Student: A loop aspartate, next to a tyrosine, stands out at this site on a Bacillus MBL fold metallo-hydrolase. How does the nanobody meet it?

The target is MIEQLSLGFSNAFLLRGDKTIIVDTGRPGNETRILQALEQRNISPADVSLILLTHGHFDHFGSARALKQKLNVPVAIHHLDHVALQNGKDPALHPTRFTGKLLKLFLHGKTESFEPDIIIRSEFNLEDYGVSGRVIHTPGHTPGSLSIMLANHDVIIGDLLMGGHLGGILSSHIPNIHYFAEDIEQVHNSIHKVIGYQPNRVFVGHGGPLRAVDIKHAFHIPVDKVKL

The starting nanobody is DVQLVESGGGVVQPGGSLRLSCVASGYTPNIYIMGWYRQAPGKEREKVAHIIINSKTIYADSAKGRFTISRDESKNTVYLQMNSLRPEDTAAYYCRAANASGEGEYWGQGTLVTVSS

Co-folded model of the target and the binder:
Amino acid sequence: MIEQLSLGFSNAFLLRGDKTIIVDTGRPGNETRILQALEQRNISPADVSLILLTHGHFDHFGSARALKQKLNVPVAIHHLDHVALQNGKDPALHPTRFTGKLLKLFLHGKTESFEPDIIIRSEFNLEDYGVSGRVIHTPGHTPGSLSIMLANHDVIIGDLLMGGHLGGILSSHIPNIHYFAEDIEQVHNSIHKVIGYQPNRVFVGHGGPLRAVDIKHAFHIPVDKVKL
Amino acid sequence: DVQLVESGGGVVQPGGSLRLSCVASGYTPNIYIMGWYRQAPGKEREKVAHIIINSKTIYADSAKGRFTISRDESKNTVYLQMNSLRPEDTAAYYCRAANASGEGEYWGQGTLVTVSS
């Protein structure tokens, strides 16, 4: 089961199974809101098995170090985004459009560096961490961007897409290309990869959730009428 | 290559206790997950308990409250303390070690636990 936590501009998620996995951690200081969400759900630190980072951007890994310490829990990230944690900041941002060029002028941040406990290089099975699902590589927004595919076909795709504008304040359910992407062609290939898994709900790092049919429409992917 | 050697199995009366040990040897730098599975005659192999990096533990429902898994990283050893044993706990117990993704897994040869009066 996926529970979305809105942290202001970005989202984090709780994956609830035999254990709880935290997906993304927002900006520095967001650990307080995440810890409060765990407490409100009677999820003890012993019930949290993993912090999984979808990619190496400041507004997604910003509270990971604090949560790792407070929960005594491992942090996982893809090897191609490992350097962002080592530097404690975003790599160079690549705008996809003029709005991104403007936002880049105001986006900066740095936090204390840390080492993740798990470096993901290929597909990653979540069964040993108490959740029925797997992690796949869906690059484009960053080289190390990951998506999580649950057994019930709900998916988290991080910032591969965003929902609407302004962190989801405007039209949050409408699929949109993120303001930044290192390789837009890879983004398109990764979207096709995700859609090929026949997702139910598509959760994103900003706004959402999105419907698969809306994504197919926005990117001109043929719509299958067979539902499972 | 990693080799896993289990020990501590045997015959015990209902209500008794056993402590299983599994020692990992060989090239072990990427082992993050160690744990125990069991297979009773005529049944499929099932998870009993495992421990992941930072000492997080996961138990099957049948083991909760009765079994305790622990790890000694200095000795590359994982233990399963089994208390309040029941006849349905009779099985071959296998040690598993795996990298963080669950790939590159290794299995021991098994140790037999028999619970009978």

Tutor: The structures and binding outcomes here are all computed, not measured. Numbering runs sequentially along each chain, not by an antibody scheme. Your aspartate, target D128, forms a salt bridge with binder R96, lies against binder I33, and hydrogen-bonds through its backbone to binder H50. The binder's CDR2 loop covers target K19, S49, P74 and Y129, while CDR3 reaches target I118 and F124. Each step is compared with the best design so far, the reference.

Student: How would N54D/T57E/I58T change the binder's engagement with the target?

Tutor: It weakens predicted engagement. In CDR2, D54 loses the asparagine's contacts with target N72 and P74, and T58 leaves target Y129 and only grazes K19. Binder E57 keeps the backbone bond to target K19. Lost packing may be the cost.

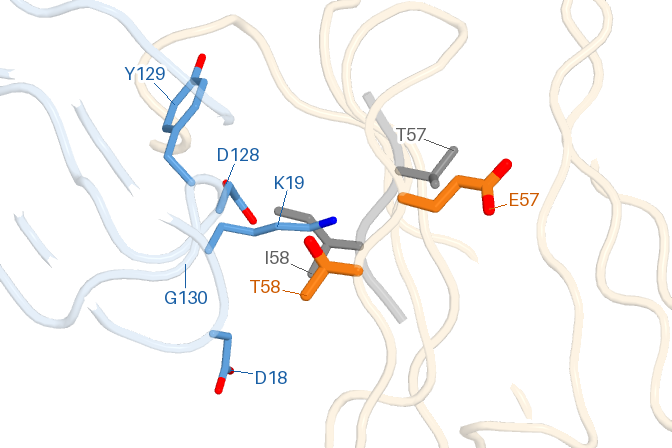
Binder I58T and T57E near target K19 and Y129, with old side chains gray, new ones orange and target residues blue. These views use one predicted model apiece and draw its polar contacts as dashes; only those that persist from model to model count as bonds in the text.

Student: True or false: K56W/I58F binds less tightly than the reference.

Tutor: True, as modelled. Binder K56 hydrogen-bonds to the backbone of target P45, V48, L71 and N72. Tryptophan keeps only the N72 bond and lies against target V73 and P74. Binder F58 trades target Y129 for S49, so the two rings may fit awkwardly together.

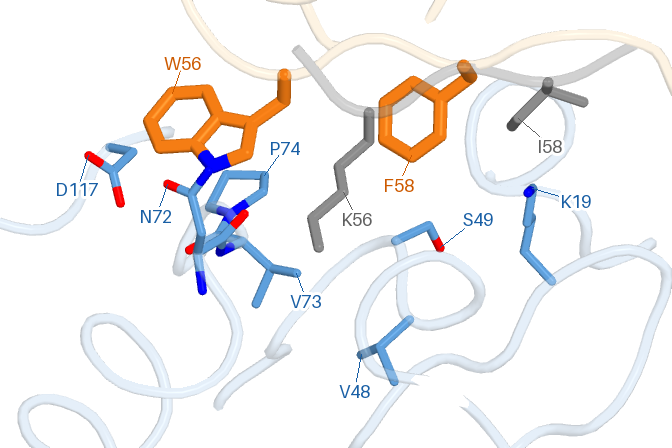
Binder K56W and I58F with target K19, S49, N72 and P74.

Student: I'm worried I52V/N54R/I58S/S101V might wreck binding. Should I be?

Tutor: Yes, binding is predicted to worsen greatly. The replaced residues touch target S49, Y129, P74, K19 and F124, and the variant has no reliable placement. Trimming both isoleucines may remove needed nonpolar surface, but no single edit can be blamed.

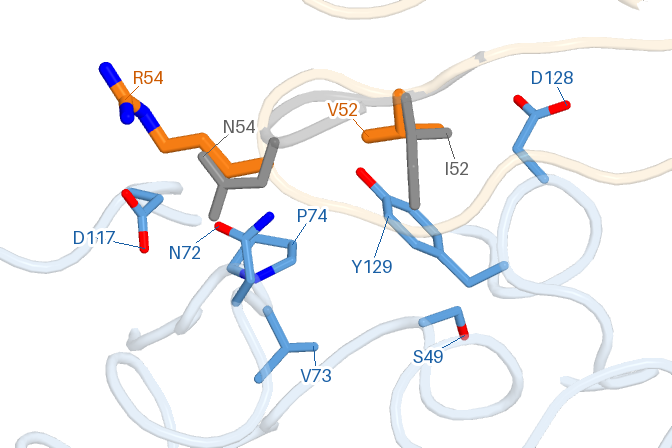
Binder N54R and I52V, laid onto the earlier pose, near target S49, N72, P74 and Y129.

Student: How does I52G/I53T fare against the reference?

Tutor: Far worse in the prediction, with no trustworthy pose. Binder I52 normally rests on target S49 and Y129, and binder I53 on target P74. Glycine and threonine offer much less hydrocarbon, which plausibly leaves that patch poorly covered.

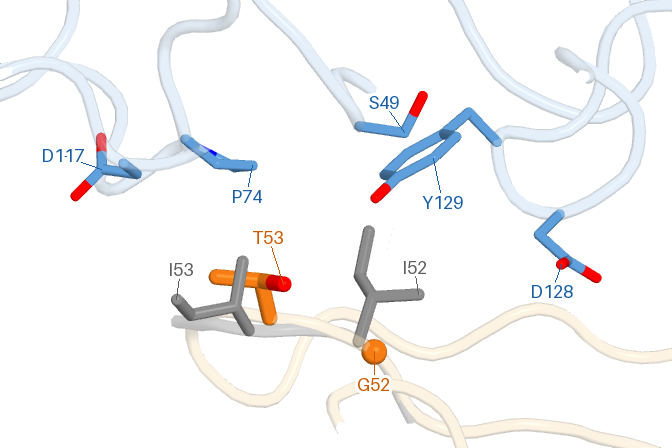
Binder I52G and I53T beside target S49, P74 and Y129.

Student: Does K56T/I58F weaken binding?

Tutor: No, it strengthens predicted binding and becomes the reference. Binder T56 gives up the lysine's hydrogen bonds, but F58 spreads across target K19, S49, D128, Y129 and G130. Binder N54 also gains a bond to target N72's backbone. Since the same phenylalanine loses alongside W56, a small neighbor may let its ring settle.

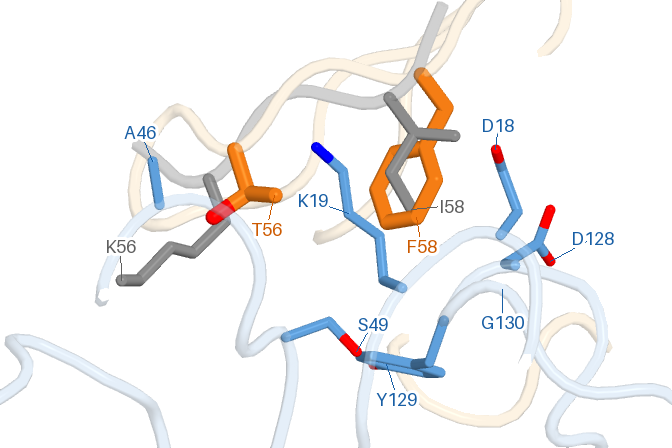
Binder K56T and I58F with target K19, A46, S49 and Y129.

Student: How would F58N/E103G change engagement?

Tutor: It sharply weakens modelled engagement, leaving the pose uncertain. Binder E103 only skims target S122 and E123, whereas F58 has a broad footprint. Exchanging that ring for a small polar amide is the likelier cause, though it isn't isolated.

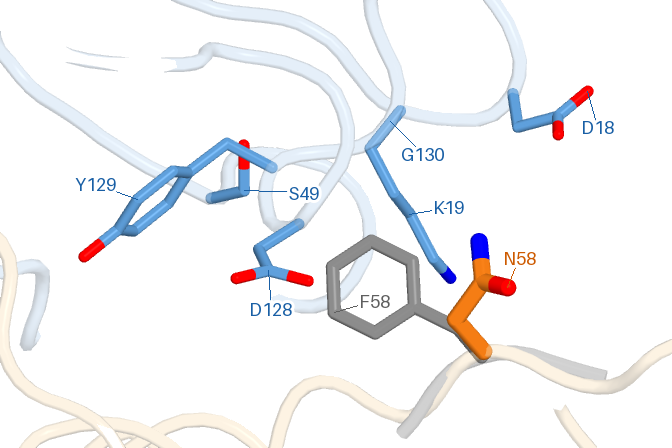
Binder F58N near target K19, S49 and Y129.

Student: True or false: Y32A/N54G/S101T/E103D binds less tightly than the reference.

Tutor: False; it is predicted to bind more tightly, and all four edits carry forward. Binder A32 loses the tyrosine's contact with target I118, and G54 loses the bond to target N72. Binder T101 stays on target F124 without the bond to N125, and binder D103 remains peripheral. Those changes don't explain a gain, but binder I33, I52 and I53 pick up target Y129, S49 and P74 respectively. Smaller side chains may let the loops seat better.

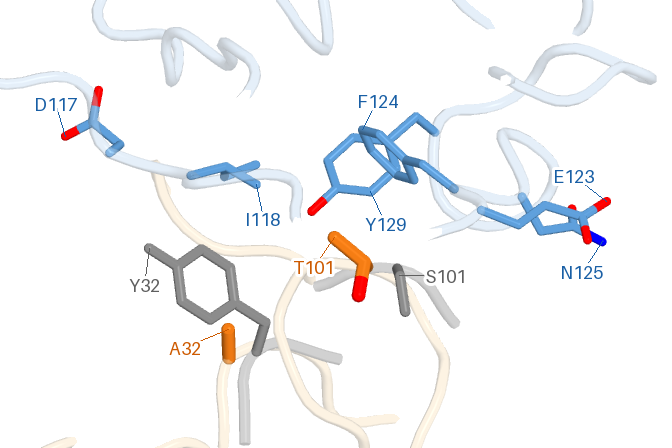
Binder S101T and Y32A with target I118, F124 and N125.

Student: Should I worry that N30R/I33V might wreck binding?

Tutor: No, it is expected to enhance it, and becomes the reference. In CDR1, N30 has no lasting contact, while the longer, positive R30 forms a salt bridge with target D117. Binder V33 keeps target D128 but leaves Y129. In CDR3, A100 and T101 now pair backbone to backbone with target I119 and R121, which may also help.

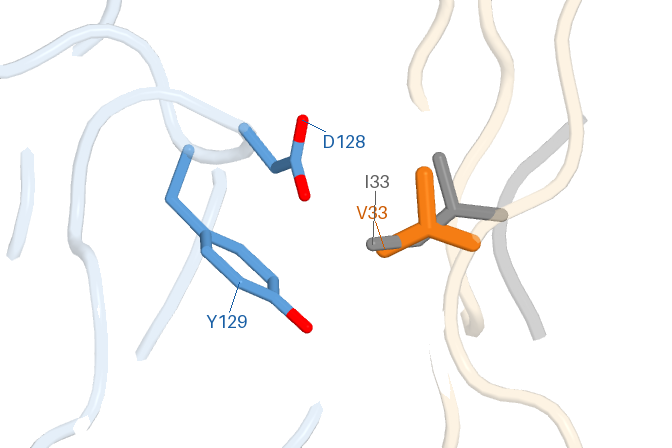
Binder I33V beside target D128 and Y129.

Student: Briefly, how does R30K/V33I/I53V/T57P fare against the reference?

Tutor: Much worse, by prediction. Binder K30 keeps the charge yet loses the bridge to target D117, and the shorter V53 loses target P74 and D117. Binder I33 still meets target D128, and position 57 still only brushes target K19. Reach toward D117 may be what is missing.

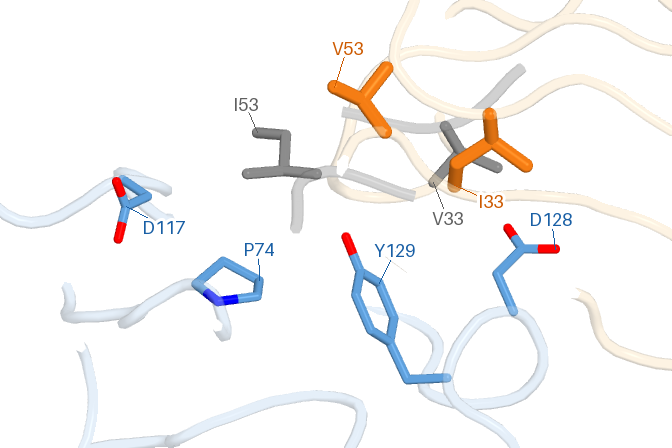
Binder V33I and I53V with target P74, D117 and D128.

Student: Does A32S/A100D weaken binding?

Tutor: Yes, the computed loss is large. Binder position 32 is marginal either way, but D100 loses alanine's packing against target I118 and its backbone bond with I119. Binder R30's salt bridge goes too. A carboxylate so near target D117 is probably repelled.

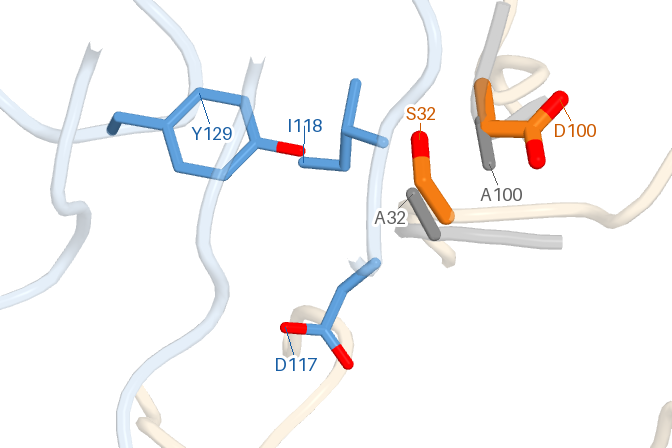
Binder A100D and A32S near target D117, I118 and Y129.

Student: How would P29Y/S55G/A100N change engagement?

Tutor: It strengthens predicted engagement, giving a new reference. Binder N100 keeps alanine's contacts and adds a hydrogen bond to target D117's backbone; unlike aspartate, its side chain is neutral and can donate one. Binder Y29 lies against target R121, where proline had no stable contact, and binder G102 gains a backbone bond to target S122. Binder position 55 stays off the target. The credit can't be divided.

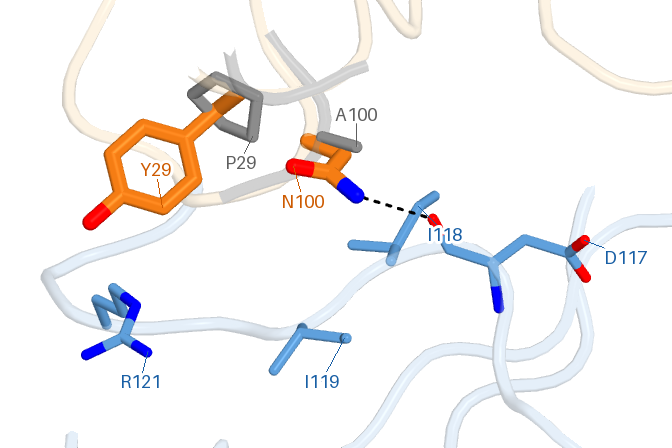
Binder A100N and P29Y with target D117, I118, I119 and R121.

Student: True or false: I52V/T56K/T101S binds less tightly than the reference.

Tutor: True, in the prediction. Binder V52 keeps target Y129 but loses S49, and binder S101 and G102 lack the bonds to target S122. Binder K56 recovers hydrogen bonds to the backbone of target P45, V48 and L71, apparently without making up the difference.

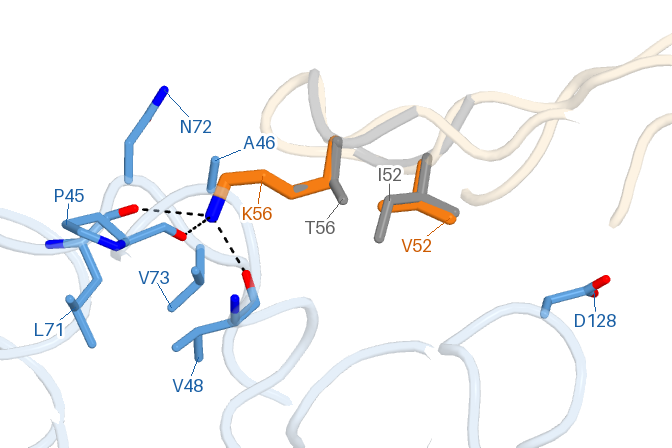
Binder T56K and I52V with target P45, V48, L71 and D128.

Student: I'm worried about I53Y/F58I. Should I be?

Tutor: Yes, binding is predicted to worsen. Binder Y53 holds target D117 but leaves P74. Binder I58 touches target K19 and Y129 just as phenylalanine does, so its partners explain little. Binder I52 shifts from target S49 to P74, suggesting a changed fit across CDR2.

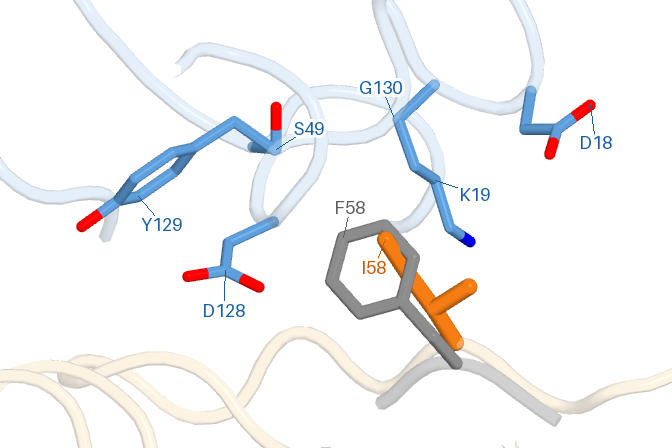
Binder F58I beside target K19, S49 and Y129.

Student: In short, how does R96I/G102D fare against the reference?

Tutor: Far worse, as modelled. Binder I96 cannot form arginine's salt bridge with target D128, and D102 loses glycine's bond to target S122. Binder N100's hydrogen bonds also vanish, suggesting that CDR3 is dislodged. Binder K47 picks up target D128 without rescuing the design.

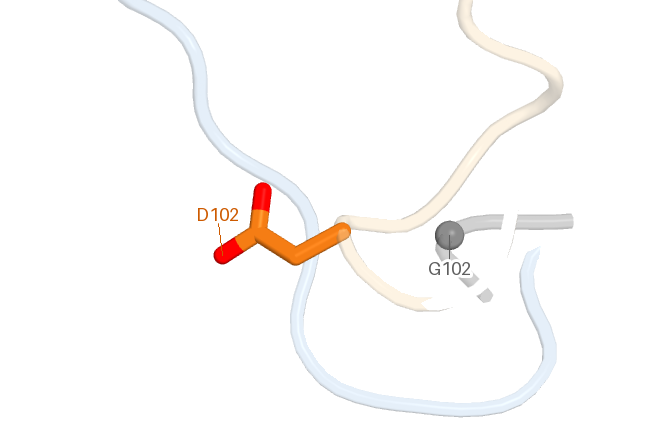
Binder G102D, with the old binder laid onto the new pose and no target residue close enough to draw.

Student: Does T101R/D103G weaken binding?

Tutor: Yes, predicted binding falls steeply. Binder R101 finds a salt bridge with target E115 but abandons threonine's backbone pairing with target R121 and S122. Binder G103 loses only a glancing contact, while binder Y29 comes off target R121. The new charge pair seems a poor trade for the loop's alignment.

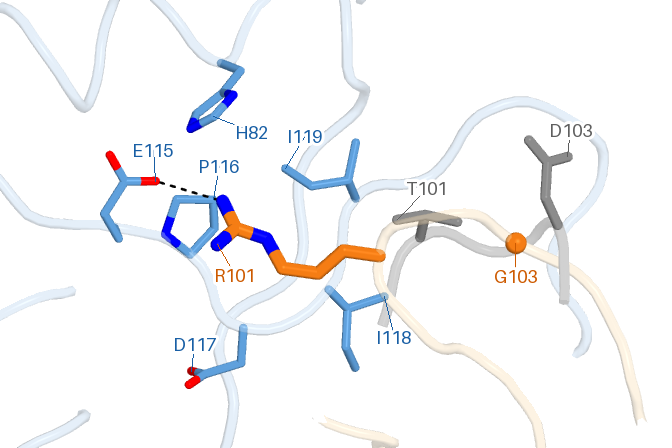
Binder T101R and D103G, with the old binder laid onto the new pose, near target E115, D117 and I119.

Student: Which design comes out best overall?

Tutor: The reference from the P29Y/S55G/A100N step, predicted to bind far better than the start. It carries P29Y/N30R/Y32A/I33V/N54G/S55G/K56T/I58F/A100N/S101T/E103D.

Its sequence is DVQLVESGGGVVQPGGSLRLSCVASGYTYRIAVMGWYRQAPGKEREKVAHIIIGGTTFYADSAKGRFTISRDESKNTVYLQMNSLRPEDTAAYYCRAANNTGDGEYWGQGTLVTVSS

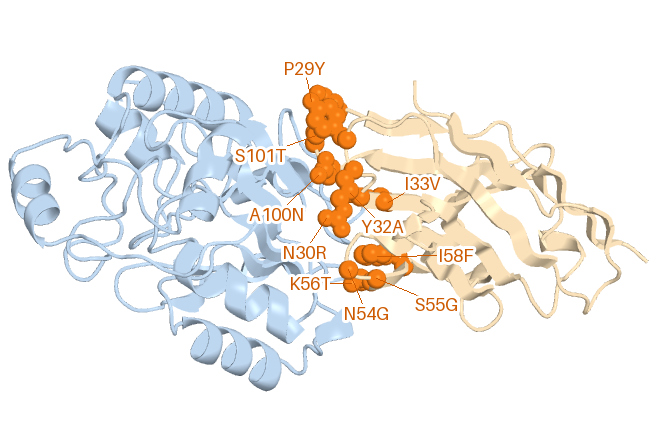
The whole final complex, with the target pale blue, the binder pale orange and side chains that differ from the start as orange spheres.

Student: So what does this target want from a binder?

Tutor: The edits come in groups, so preferences at single positions are inferences. The predictions favor arginines at binder 30 and 96, paired with target D117 and D128, with binder V33 and H50 also meeting D128. In CDR2 they favor isoleucines at 52 and 53 and phenylalanine at 58, covering target S49, P74, K19 and Y129, with small residues at binder 54 and 56.

In CDR3 they favor compact, neutral N100, T101 and G102, whose backbones hydrogen-bond along target I119, R121 and S122, while binder Y29 lays its ring against R121. They disfavor shrinking the nonpolar CDR2 side chains or making them polar, tryptophan at binder 56, acids at 100 or 102, arginine at 101, and replacing either salt-bridging arginine.